Editing a minibinder against a bacterial arginase

The target is a bacterial arginase, with this sequence: MEERLADRLIQVGLRTVNDHHRDQFKRFGVEVIEAAHFNDDLRLDLTTPVYISMDLDGLDPAFAPGVSHREPGGLTTRQVINLIQSVDQPIVVADIVELNPARDVANLTAGVAAKLLKEIAGMMVKTRG

The starting minibinder is: PPRLPPDVELVVDGNVEFRYEGNTIRIPLPPTDLSQREILELFFDFLERIGYDVEELRRRVLN

All structures and binding effects here are computed, not measured, and may be mistaken.

The first mutant combines binder edits Tyr20→Phe and Leu47→Lys. Tyr20 rests on target Pro101, and Leu47 grazes target Leu99 and Ala110. Once these edits are made, the predicted interaction is severely undermined. No reliable pose emerges. Placing a charge beside nonpolar residues may be costly, though the lost hydroxyl could also matter.

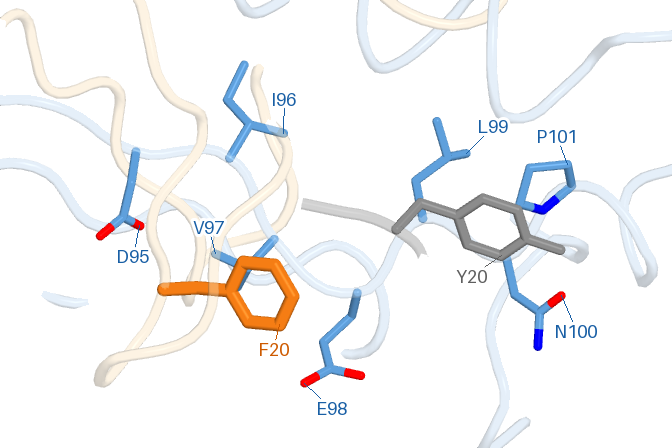
Tyr20→Phe, overlaid on the earlier pose near target Leu99 and Pro101, with the old side chain gray, the new one orange and target residues blue. Dashes in these pictures mark polar contacts in a single prediction; the text counts only contacts that most of the models share.

Next come Leu40→Glu and Tyr52→Ser. Leu40 lies against target Leu117 and Lys118, while Tyr52 contacts target Pro101, Asp104, Asn107 and Ala110 and hydrogen-bonds to Asp104. In this mutant, the modelled bond is weaker than in the current lead, still the starting design. Its placement is uncertain. Both edits trade nonpolar surface for polar groups, a plausible cause.

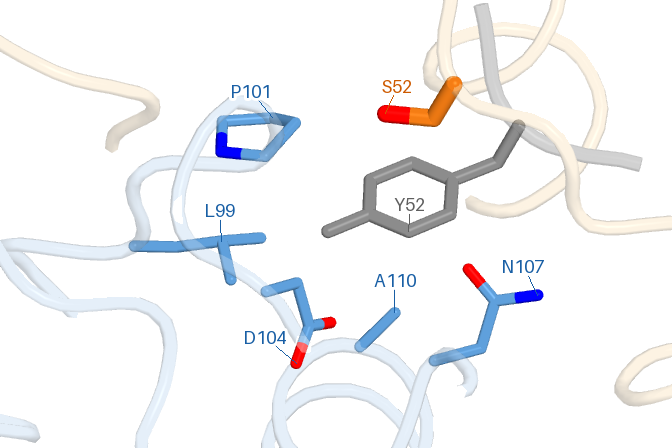
Tyr52→Ser near target Pro101, Asp104 and Asn107.

Val11→Tyr, Val16→Trp, Leu40→Glu and Leu47→His go in together. Besides the Leu40 and Leu47 contacts, Val11 brushes target Val93, and Val16 target Ala94 and Leu117. In simulations, this mutant binds far less favorably than the current lead. It finds no convincing pose, perhaps because the large rings crowd the interface or the helix loses its leucines.

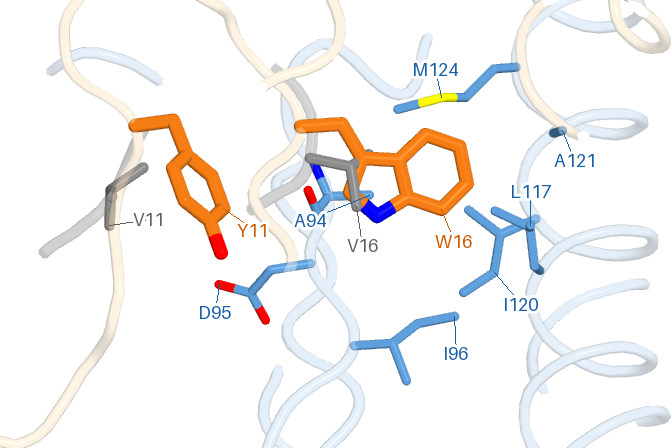
Val16→Trp and Val11→Tyr near target Ala94, Ile96 and Leu117.

Pro5→Leu changes a loop residue that skims target Phe28, and Phe43→Leu a helix residue seated on target Ala113, Ala114 and Leu117. Predicted binding outlook: likely negative. The pose is unresolved. Alanines leave room for a broad ring that leucine may not replace, although this pair cannot isolate that effect.

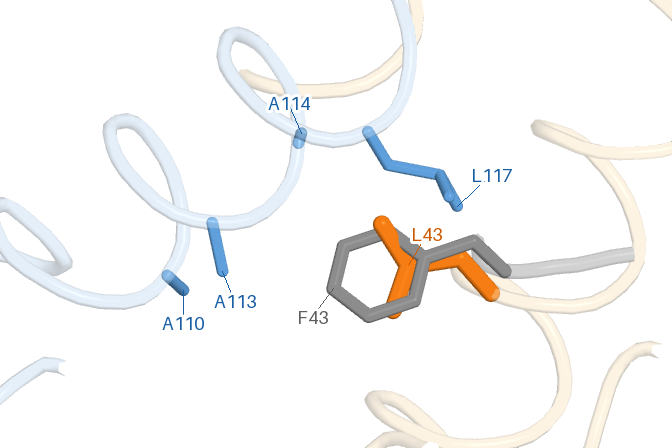
Phe43→Leu near target Ala113, Ala114 and Leu117.

Arg3→Gln and Leu10→Phe alter residues that lightly touch the target, Arg3 at Leu5 and Leu10 at Tyr51 and Asp95. With both made, the predicted interaction is preserved. Gln3 brushes target Phe28 and Phe10 has no lasting partner, suggesting that neither position contributes much here. The edits are not kept.

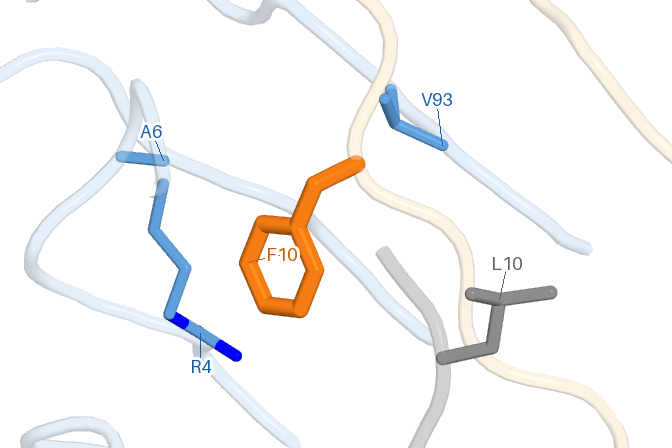
Leu10→Phe near target Arg4, Ala6 and Val93, with the old binder overlaid on the new pose.

Another mutant carries Pro1→Val, Asp13→Asn, Ile50→Lys and Tyr52→Phe. Pro1 grazes target Glu3, Asp13 meets target Val93, and Ile50 joins Tyr52 on target Pro101. The computed bond is weaker than in the current lead. No pose is trustworthy. Phenylalanine lacks the hydroxyl for bonding to target Asp104, and lysine brings charge to a nonpolar contact; either could contribute.

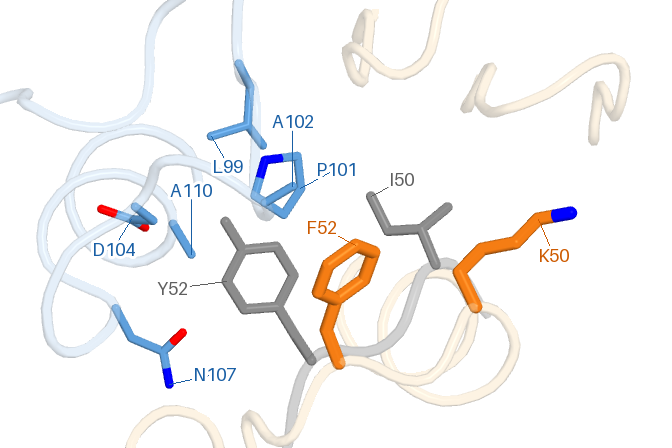
Tyr52→Phe and Ile50→Lys near target Pro101 and Asp104.

Phe18→Leu, Leu29→Val, Leu40→Trp and Tyr52→Ile follow. Phe18 covers target Ile96 and Leu117, Leu29 touches target Met124, and Leu40 and Tyr52 sit as before. In simulations, this mutant binds much less favorably than the current lead. It has no dependable placement. The replacements are all hydrophobic, so shape or the lost tyrosine hydrogen bond probably matters.

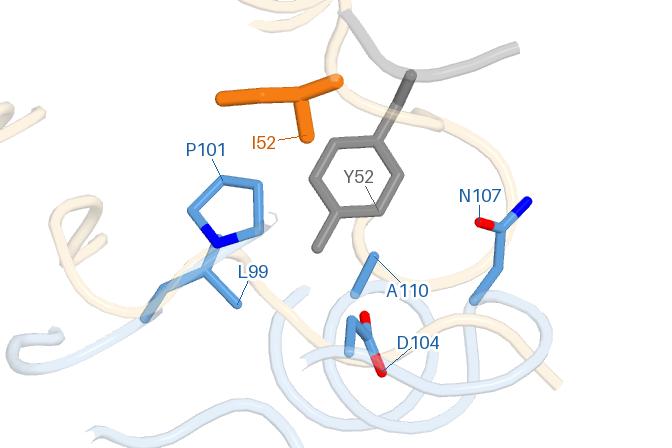
Tyr52→Ile, overlaid on the earlier pose near target Pro101, Asp104 and Ala110.

Val8→Glu and Val11→Leu replace strand residues that skim target Gln24 and Val93, respectively. Predicted binding outlook: likely neutral. The binder shifts, with Glu8 against target Arg4, Leu11 against target Val93, and binder Arg3 salt-bridged to target Asp95. Binder Gln36 and Val61 lose packing with target Ala121 and Lys118, which may cancel the gains. The lead is unchanged.

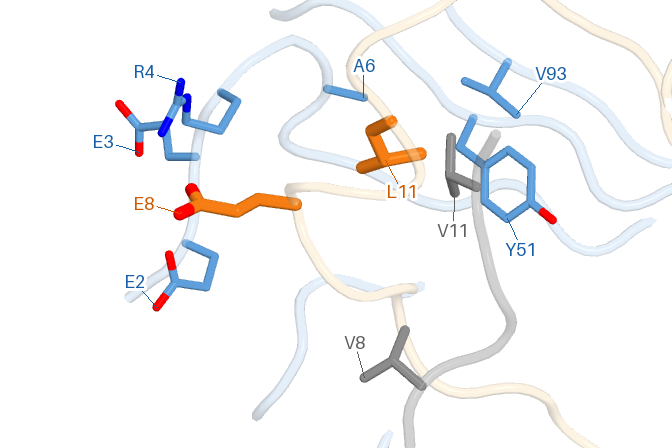
Val11→Leu and Val8→Glu near target Arg4 and Val93, with the old binder overlaid on the new pose.

Glu17→Asp shortens a residue lightly touching target Ala94, Asp95 and Ile96, and Leu57→Ala trims one lying over target Ala110 and Gly111. Once both are made, the predicted interaction is undermined. The pose becomes uncertain. Alanine may be too short to reach such small target residues, though Asp17 could share the blame.

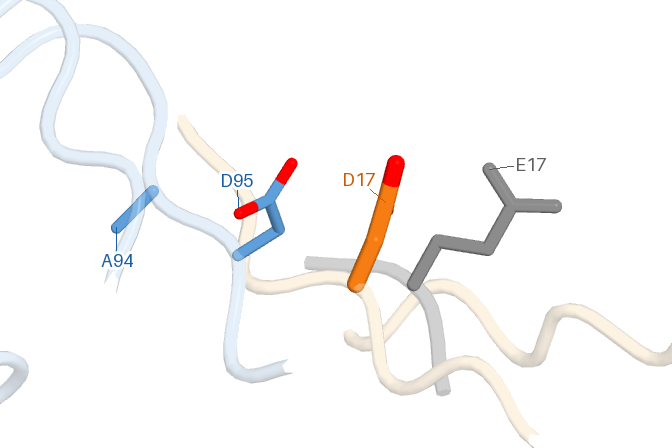
Glu17→Asp near target Ala94 and Asp95.

The next mutant has Asn23→Asp, Arg26→His, Ile50→Val and Val61→Ile. Asn23 and Arg26 lack stable contacts, Ile50 rests on target Pro101, and Val61 touches target Lys118, hydrogen-bonding to it through the binder backbone. The modelled bond is stronger than in the current lead, and all four edits carry forward. In a shifted pose, Ile61 keeps that hydrogen bond and reaches target Ala114 and Lys115, Val50 only grazes Pro101, and Asp23 and His26 remain unengaged. No single edit can be credited.

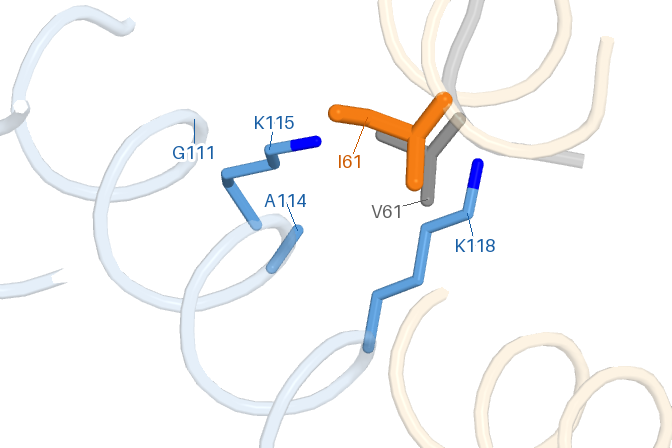
Val61→Ile near target Ala114, Lys115 and Lys118.

Phe43→Ile alone replaces the ring over target Ala113, Ala114 and Leu117. In simulations, the mutant binds far less favorably than the current lead. No credible pose remains. Together with the leucine result, this suggests that the patch needs a broad, flat side chain that smaller aliphatic ones cannot mimic.

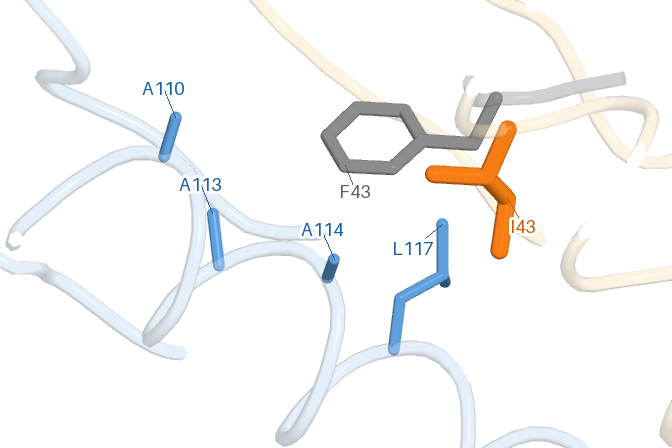
Phe43→Ile near target Ala113, Ala114 and Leu117.

Leu10→Phe is now tested alone. In this lead, Leu10 lies against target Ile96 and shares a backbone hydrogen bond with it. Predicted binding outlook: likely neutral. Phe10 keeps the bond and leans on target Leu117 instead, apparently swapping one hydrophobic contact for another. It is not adopted.

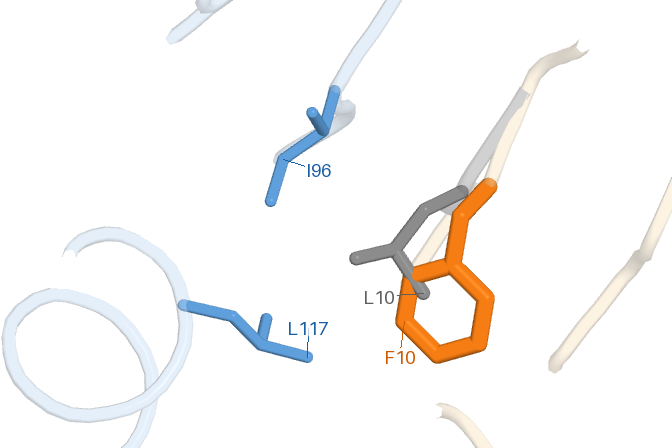
Leu10→Phe near target Ile96 and Leu117.

Leu10→Phe returns with Val16→Ile, Ile27→Val and Ile61→Val. Leu10 pairs with target Ile96, Val16 and Ile27 have no regular partners, and Ile61 meets target Ala114, Lys115 and Lys118. With these edits, the predicted interaction is preserved, and the lead stands. The pose moves: Phe10 loses its backbone bond, Ile16 reaches target Leu117, and Val61 retains Ala114 and Lys118. Isoleucine therefore seems dispensable at 61, at least in this combination.

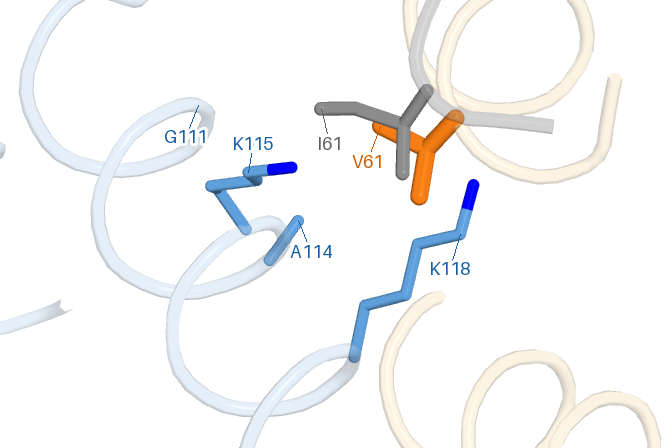
Ile61→Val near target Ala114, Lys115 and Lys118.

Arg49→Tyr changes a helix residue with no persistent target contact. In this mutant, the computed bond is much stronger than in the current lead, so the edit is kept. Tyr49 also stays clear of the target, but binder Thr24 gains target Leu99 and Asn100, and binder His26 hydrogen-bonds to target Asp95. The effect seems indirect, and the contacts do not reveal its mechanism.

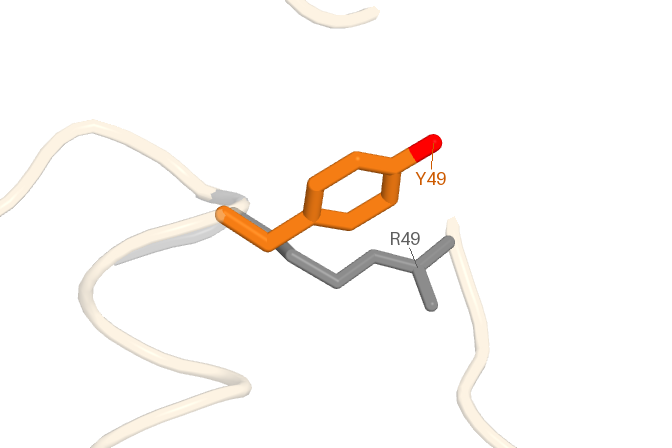
Arg49→Tyr, with no target residue near enough to draw.

Leu29→His comes with Asp53→Lys. Leu29 now shares a backbone hydrogen bond with target Ala94 and nestles among target Leu117, Ile120, Ala121 and Met124, while the Asp53 backbone bonds to target Asn107. In simulations, this mutant binds far less favorably than the current lead. Lys53 keeps its bond, but the binder shifts, His29 and Thr24 disengage, and binder Asp7 approaches the like-charged target Glu98. Polar histidine probably suits the greasy site poorly, though it is not tested alone.

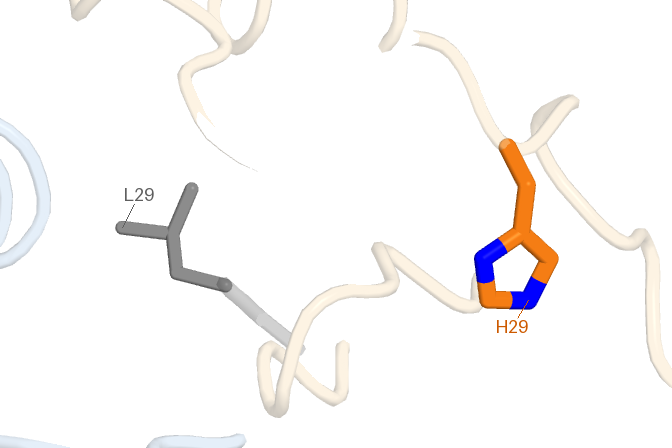
Leu29→His, with the old binder overlaid on the new pose and no target residue near enough to draw.

Ile27→Val trims a strand residue that now contacts target Ile96 and Leu117 and bonds backbone to backbone with Ile96. Predicted binding outlook: likely neutral. Valine preserves these contacts, so the extra carbon appears unnecessary. The lead retains Ile27.

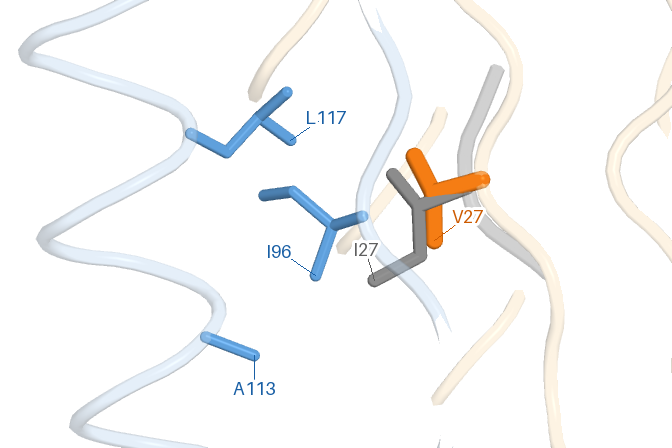
Ile27→Val near target Ile96 and Leu117.

Asp23→Thr and Leu34→Tyr both fall in loops. Asp23 brushes target Ser68 and Leu99 through Pro101, and the Leu34 backbone hydrogen-bonds to target Arg128. Once they are made, the predicted interaction is badly undermined. The pose shifts, neither new residue holds a contact, and binder Thr24 leaves target Glu98 through Asn100. These loops may position the strand between them.

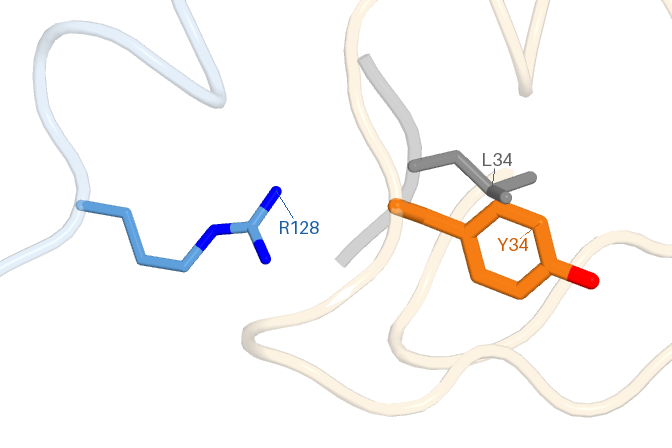
Leu34→Tyr near target Arg128.

Asp7→Gly and Pro28→Tyr alter two strands. Asp7 has no steady partner, and Pro28 skims target Ala94 and Asp95. The modelled bond is stronger than in the current lead, and both edits are kept. Tyr28 settles on target Val93 and Gly7 stays unengaged, while binder Leu29 loses target Ile120. Tyrosine adds surface and suits a strand better than proline, but removing the Asp7 charge could also help.

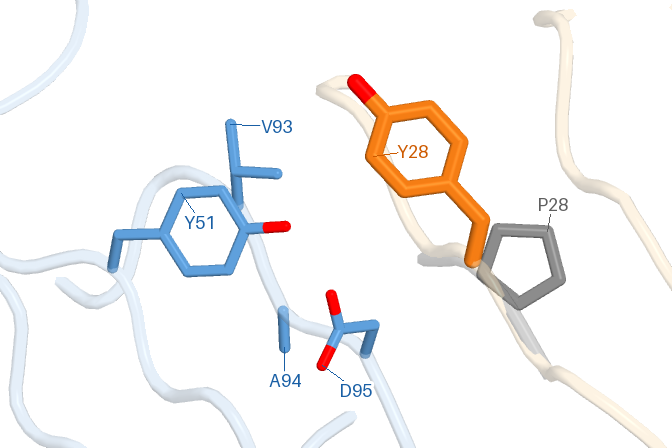
Pro28→Tyr near target Val93, Ala94 and Asp95.

This mutant is the best design overall, predicted to bind far better than the start. It carries Asp7→Gly, Asn23→Asp, Arg26→His, Pro28→Tyr, Arg49→Tyr, Ile50→Val and Val61→Ile, giving: PPRLPPGVELVVDGNVEFRYEGDTIHIYLPPTDLSQREILELFFDFLEYVGYDVEELRRRILN

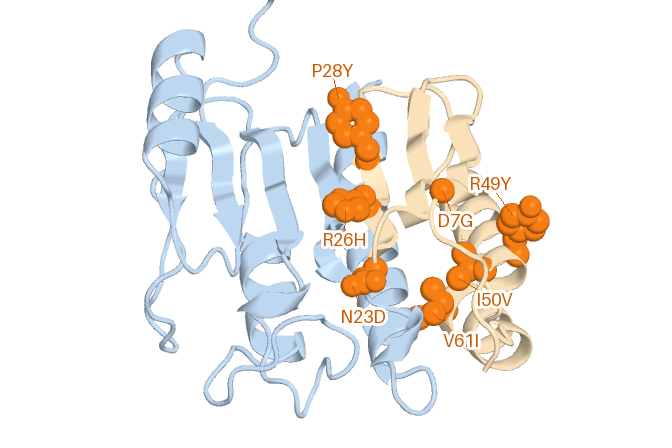
The final complex, with the target pale blue, the binder pale orange and side chains that differ from the start as orange spheres.

The predictions favor a binder that pairs a strand with the target's exposed strand and covers the neighboring helix with hydrophobic side chains. Binder Ile25, Ile27 and Leu29 make backbone hydrogen bonds to target Leu99, Ile96 and Ala94. Position 27 accepts isoleucine or valine, position 29 appears to prefer leucine, and Tyr28 adds contact with target Val93.

Over the target helix, the best-supported preference is phenylalanine at binder position 43, flanked by leucines at 40 and 57 and isoleucine or valine at 61. Binder Tyr52 offers both a ring for target Pro101 and a hydroxyl for target Asp104, while the binder backbone at 32 and 34 holds target Arg128. Tyrosine is strongly favored over arginine at 49 despite making no direct contact.

The models argue against shrinking Phe43. Less certainly, since these edits came in combinations, they also disfavor replacing Tyr52, shortening Leu57, changing the loop residues Asp23 and Leu34, and putting polar or charged side chains at binder positions 29, 40, 47 or 50.